User: The target is a YlxR domain-containing protein from Lachnospiraceae.

Target sequence: MAKKIPMRQCIGCGEMKSKKEMIRVLRTDEQGIILDATGRKNGRGAYICPDPECMRKARKSRGLDRAFKMPVPDEIYDSLTKEIEVFE

Starting binder: DFDEIERVVSRMGFSKEFKEVIKLIREIYEKGLDKKDAEKIIRRIKKLIKKLNPAERIILLRILKRFLGKQPFLIKMYHRLKRFLRRLKKNQ

The predicted pose of the binder on its target:
């Protein structure tokens, strides 16, 4: 039997995609807000395409603020964008 | 540069299979590829790629383009791996 892969909305572009196609964004106690490419770390998180433009869109729309129910500084959005940009 | 890529990869929760592919690509890029070993190395990379999730494959294709796709004697390897990745996407 094929398992259904859960779909989630990208917080940047708003498209529904498989969780496996996206990078998780996690809020952690020790490291703050981090990216998780495989989704193997425990906890809830937001999902974003592995495209820096999606993180830029999320910054404008405050997508992480809504997902984590807390203010997320622009500096955090910018840092996460730069990490994704490393692969460009 | 590869140092920056490996630092981000170590932090971002990539699979061990992804990390192994990055190491192989770095060795090829920095030290070159013996023609006698080419098919063996391509087969190993394809085997590892099959174990990657789709997000890892998207990121890998960018790395392949950047480091293999701009080198004349590595470009054939880039196109073979790119074609393989596209086949896997179509079979999803």

Reply: All structures and binding effects here are predicted by computation, not measured in a laboratory.

User: Briefly: G13N/A55M in the binder, and binding?

Reply: It is predicted to improve. In a binder loop, G13 offers only backbone hydrogen bonds to target T38, whereas N13 adds side-chain bonds to D36 and T38. On the binder's fourth helix, M55 keeps alanine's contacts with target K20, E21 and M22 and reaches on to I23, A37 and P50, though binder I58 and I59 lose touch with P50. Either larger side chain could supply the gain. This design becomes the template, the best so far, on which further mutations are made.

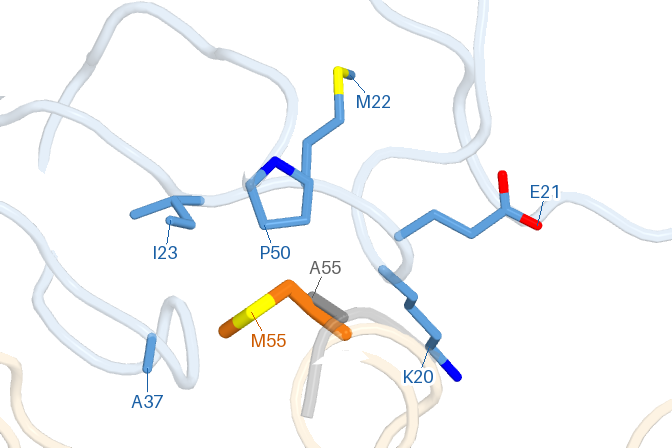
A55M beside target K20, E21, M22, I23, A37 and P50, with the old side chain gray, the new one orange and target residues blue. Dashes in these pictures mark polar contacts in a single prediction; only those that persist from model to model count as bonds in the text.

User: Indicate whether N53E/I59L raises, lowers or preserves binding.

Reply: It raises predicted binding. N53, in the loop before the fourth helix, hydrogen-bonds to the backbone of target A37. E53 instead lies against target T38 and R40 and forms a salt bridge with R40. L59 meets target F87 just as isoleucine does, so the new charge pair is the more visible explanation, though it is not tested alone. Both mutations join the template.

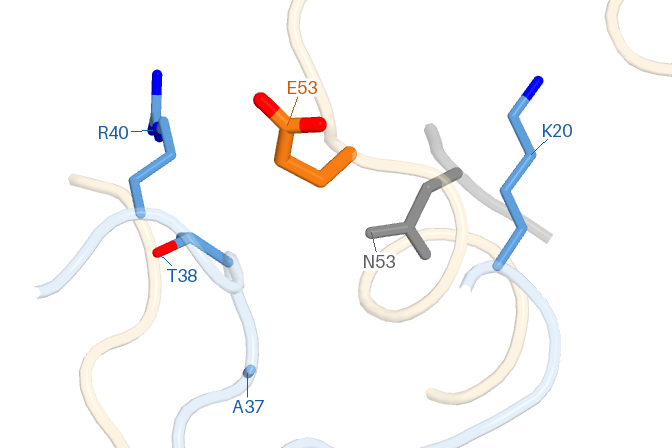
N53E with target A37, T38 and R40.

User: Can you tell me whether F18L/E56Q damages the interface?

Reply: Yes, predicted binding suffers greatly. F18, on the binder's second helix, only grazes target F87, and L18 makes no lasting contact. Q56 rests against target A37 as E56 does. These small changes do not explain so large a loss, though F18 may support the binder's own fold. The template stays.

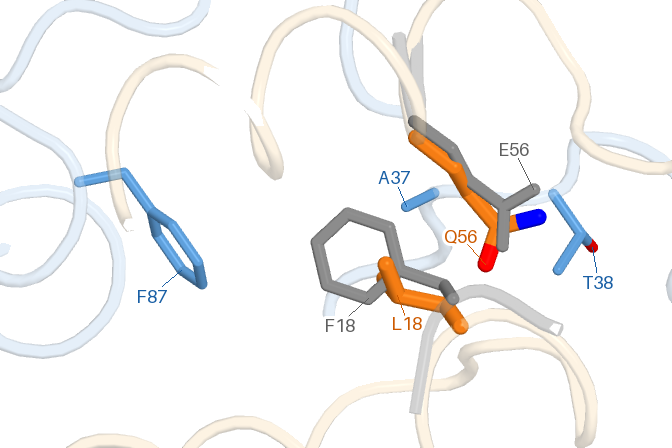
E56Q and F18L with target A37, T38 and F87.

User: Rate E56R/R66M as a modification.

Reply: Very harmful, most likely: no reliable bound structure is predicted. In the template, E56 touches target A37, and R66, further along the fourth helix, hydrogen-bonds to the backbone of target V86 and E88. Methionine cannot donate those bonds, and E56R reverses a charge at the interface. Either could be responsible, and neither is kept.

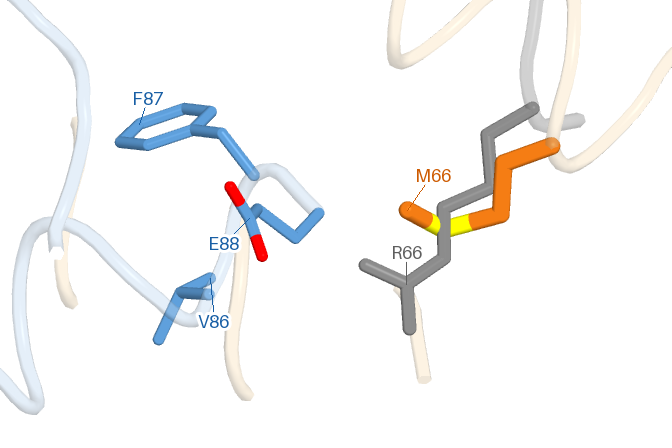
R66M with target V86, F87 and E88.

User: Briefly: E53K/Q92R and binding?

Reply: It is predicted to be far weaker. K53 still touches target T38, but the salt bridge with R40 gives way to two positive charges close together. At the binder's C-terminus, R92 loses the hydrogen bond that Q92 makes to target K20. Repulsion is a plausible cause, possibly compounded by that lost bond. The template is unchanged.

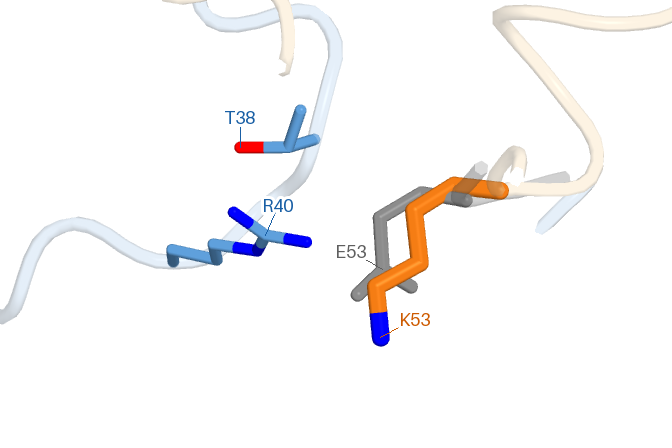
E53K with target T38 and R40.

User: Does E53M/R62K raise, lower or preserve binding?

Reply: It roughly preserves it in the prediction. M53 keeps contact with target T38 but has no salt bridge to R40. On the fourth helix, K62 gives up arginine's hydrogen bond and packing with target P50, stays against F87 and gains a salt bridge with E88. One charge pair may offset the other, or position 53 may simply tolerate a neutral residue better than a positive one. Neither mutation is adopted.

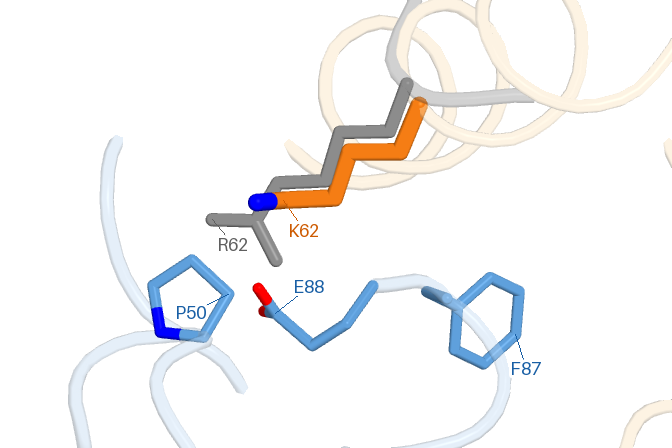
R62K with target P50, F87 and E88.

User: Would E4D/I63V damage the interface?

Reply: No, predicted binding holds. D4, on the binder's first helix, still touches target V86, and V63, on the fourth, still touches target F87. Each side chain is a carbon shorter but keeps its character and partner, which probably explains the tolerance. With no gain, the template stands.

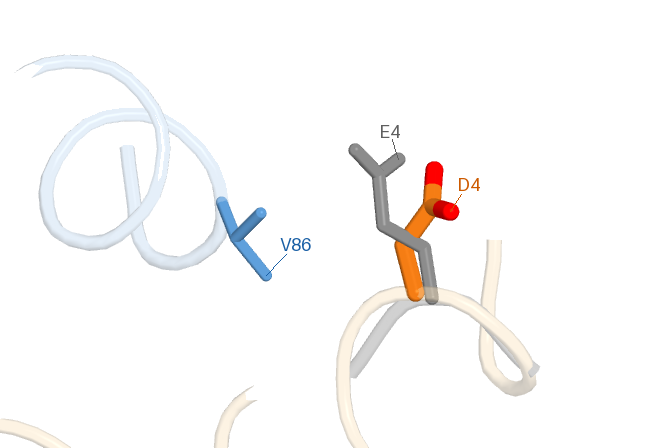
E4D with target V86.

User: How would you rate M12L/F14P/E56R?

Reply: Most likely very harmful, as the prediction yields no trustworthy complex. In the template, M12 nestles against target L35, E83 and F87 and shares a backbone hydrogen bond with A37, while F14 touches A37 and F87. Branched leucine and rigid proline could distort this binder loop. However, E56R, beside target A37, features in another such collapse, so the loop may not be to blame. All are discarded.

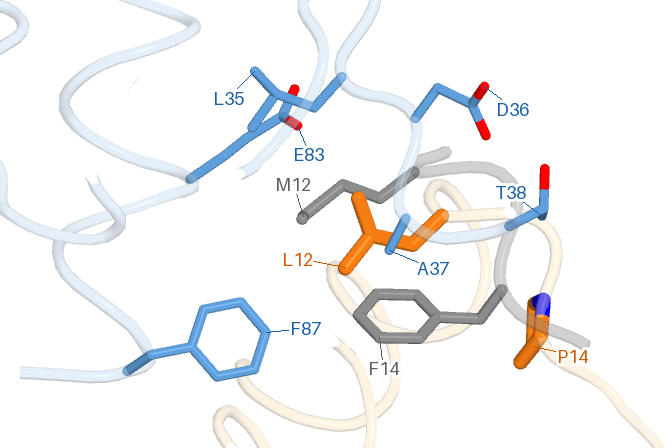
M12L and F14P with target L35, A37, E83 and F87.

User: Briefly: I5V/M55R/R62L and binding?

Reply: Predicted binding drops sharply. V5, on the first helix, keeps isoleucine's contact with target V86. R55 hydrogen-bonds to the backbone of target K19, M22 and T38 but leaves methionine's nonpolar partners I23 and P50. L62 stays on target F87 while losing its hold on P50. The new bonds may not repay the cost of burying a charge, and the loss of R62 may add to it. The template stays.

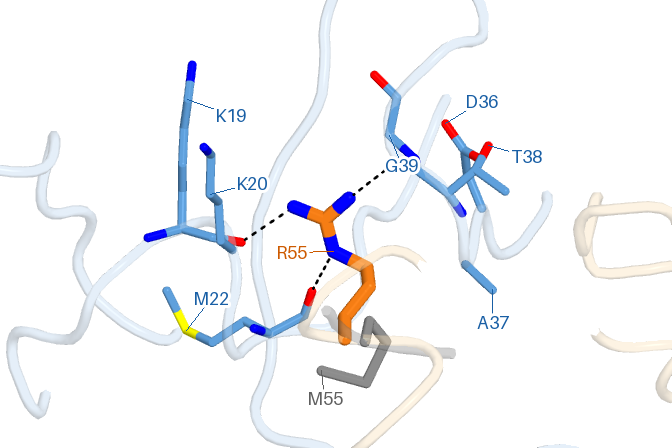
M55R with target K19, K20, M22, A37 and T38.

User: Indicate whether N13Y/M55L raises, lowers or preserves binding.

Reply: It is predicted to preserve it. Y13 loses asparagine's side-chain hydrogen bonds to target D36 and T38, but lies against D36, T38 and K41 and bonds through its backbone to L35 and A37. L55 covers methionine's patch of target E21, M22, I23 and P50, adding A37 and a backbone bond to K20. Another sizeable nonpolar residue seems to serve at 55, but neither mutation is carried forward.

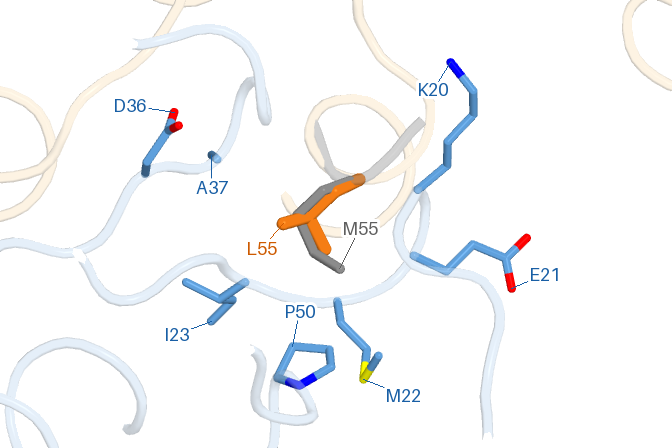
M55L with target K20, E21, M22, I23, A37 and P50.

User: Can you tell me whether V8R/R62W damages the interface?

Reply: Yes, binding is expected to suffer badly. V8, on the first helix, fits against target E83, V86 and F87. R8 forms a salt bridge with E85 but, of those, retains only V86. W62 touches target P50 and F87 yet lacks arginine's charge and its hydrogen bond to P50. An exposed salt bridge is probably a poor trade for snug packing, though either mutation could drive the loss. Both are dropped.

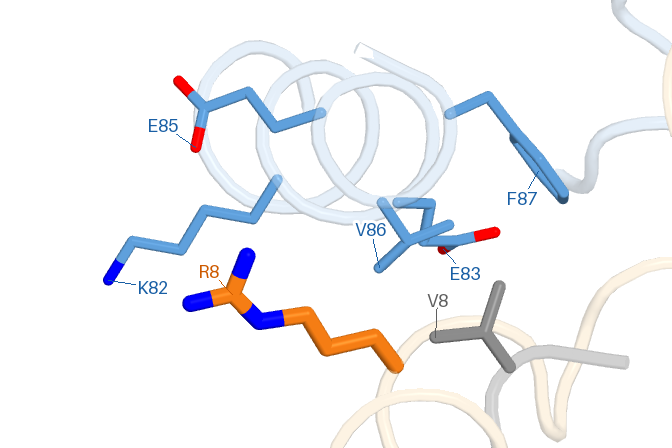
V8R with target E83, E85, V86 and F87.

User: Rate E4Q/R11M/F14Y as a modification.

Reply: Very harmful, by the prediction. Q4 only brushes target V86, which E4 rests against. M11, also on the first helix, loses arginine's salt bridge with target E83 and makes only faint contacts. Y14 keeps phenylalanine's partners, target A37 and F87. The missing salt bridge is the clearest suspect, although tyrosine's hydroxyl could also be unwelcome in nonpolar surroundings. The template is unchanged.

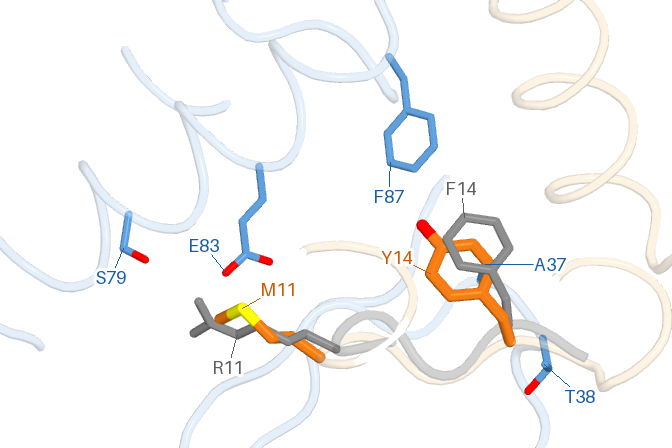
F14Y and R11M with target A37, E83 and F87.

User: Briefly: I5L/L59F and binding?

Reply: Little effect is predicted. L5 adds target F87 to its contact with V86, and F59 extends from target F87 to I23 and P50. There seems to be room for these nonpolar replacements, but the extra contact brings no evident gain, so neither is kept.

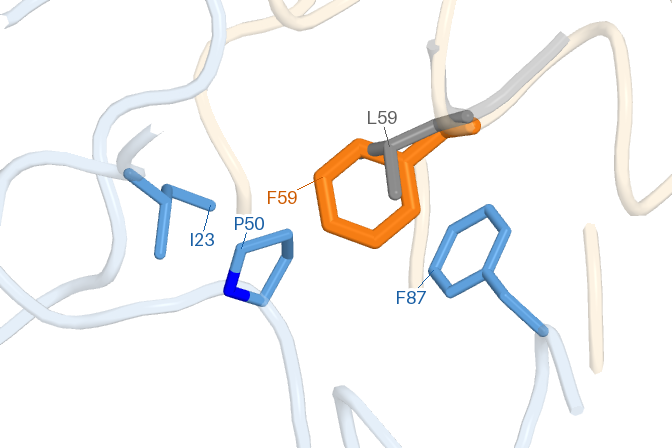
L59F with target I23, P50 and F87.

User: Does I5V/F14T/F73D raise, lower or preserve binding?

Reply: It raises it, according to the prediction. V5 keeps target V86. T14 gives up phenylalanine's packing with target A37 and F87 and only skims A37 and T38. Binder loop position 73 has no stable target contact before or after. Meanwhile, binder N13 takes over backbone bonding to target A37 from M12 and adds L35, and M55 regains A37. Those shifts also occur in designs that fare worse, so the contacts do not explain the gain. All three mutations enter the template.

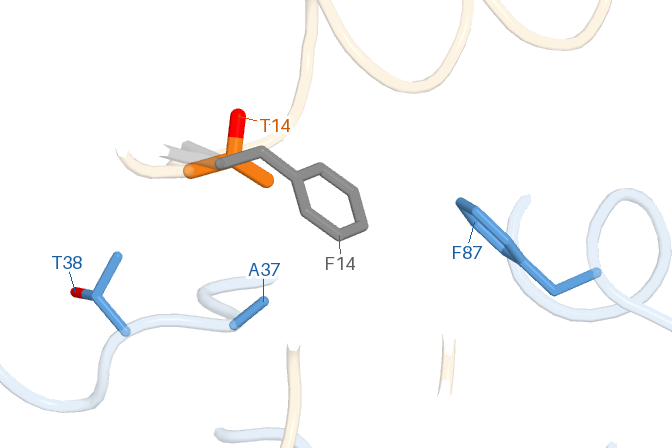
F14T with target A37, T38 and F87.

User: Would E56D/I58Y/Q92L damage the interface?

Reply: Yes, predicted binding falls steeply. The shorter D56 scarcely reaches target A37. I58 only grazes target K20 and E21, whereas Y58 lies against P50, which binder R62 no longer packs against. L92 loses a faint contact with target K20. Tyrosine may crowd R62, but every trial that replaces E56 also fares badly, always alongside other mutations. The template stays.

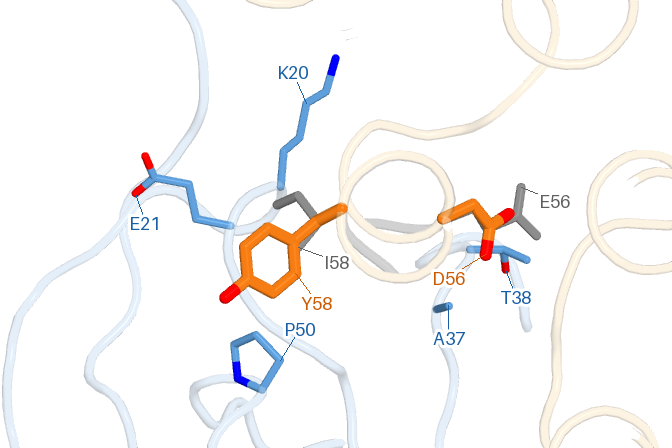
E56D and I58Y with target K20, E21, A37 and P50.

User: Rate P54Y/M55I as a modification.

Reply: Neutral, most likely. At the start of the fourth helix, Y54 adds target E21 to proline's contact with K20. I55 loses E21 but keeps target M22, I23, A37 and P50 and gains a backbone hydrogen bond with K20. Much the same surface stays covered, which probably explains the similar prediction. Neither is adopted.

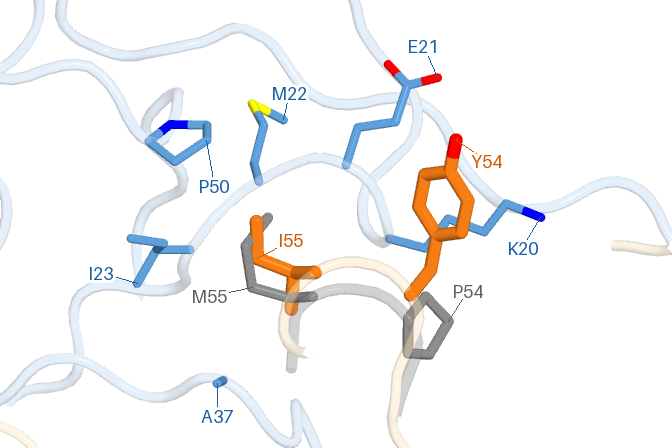
M55I and P54Y with target K20, E21, M22, I23, A37 and P50.

User: Briefly: M12R/L59Y and binding?

Reply: It is predicted to be severely impaired, with no dependable bound arrangement. In the template, M12 lies against target L35 and F87, and L59 against F87. The mutations bring a charge and a hydroxyl to this nonpolar patch. Since phenylalanine is tolerated at 59, polarity seems a likelier problem than ring size, though the two mutations cannot be separated. Both are rejected.

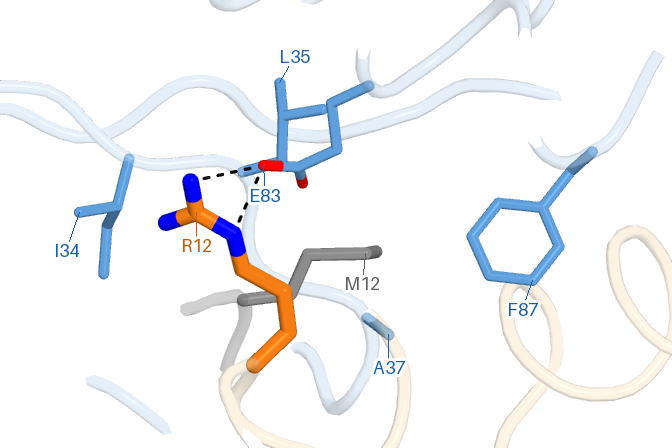
M12R with target L35, A37 and F87.

User: Which design is best overall?

Reply: The template carrying I5V/G13N/F14T/N53E/A55M/I59L/F73D. It is predicted to bind far better than the starting binder, with a confidently modelled interface.

Final binder: DFDEVERVVSRMNTSKEFKEVIKLIREIYEKGLDKKDAEKIIRRIKKLIKKLEPMERILLLRILKRFLGKQPDLIKMYHRLKRFLRRLKKNQ

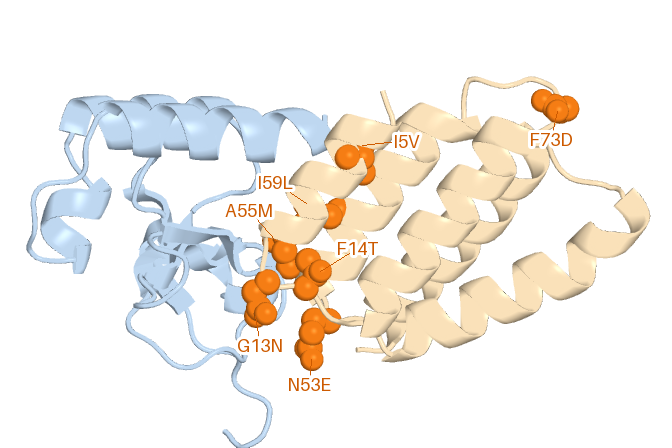
The final complex, with the target pale blue, the binder pale orange and side chains that differ from the start as orange spheres.

User: What does this target want from a binder?

Reply: The predictions favor nonpolar cover around target V86 and F87, supplied by binder V5, V8, V9, M12, L59 and I63, with some latitude at 5, 59 and 63. They also favor methionine, leucine or isoleucine at binder 55, against target M22, I23, A37 and P50. Binder 13 lies along target L35 to T38, where asparagine or tyrosine serves, and 14 needs no aromatic ring.

Around this core, they favor binder R11 paired with target E83, glutamate or a neutral methionine at 53 near target R40, and arginine or lysine at 62. Binder E56 and R66 are best retained, as no replacement fares well.

Designs fare poorly with arginine at 8, 12 or 55, tyrosine at 59, lysine at 53, or leucine or tryptophan at 62. Every trial combines mutations, so these preferences are inferences, and additional contacts alone do not ensure better predicted binding.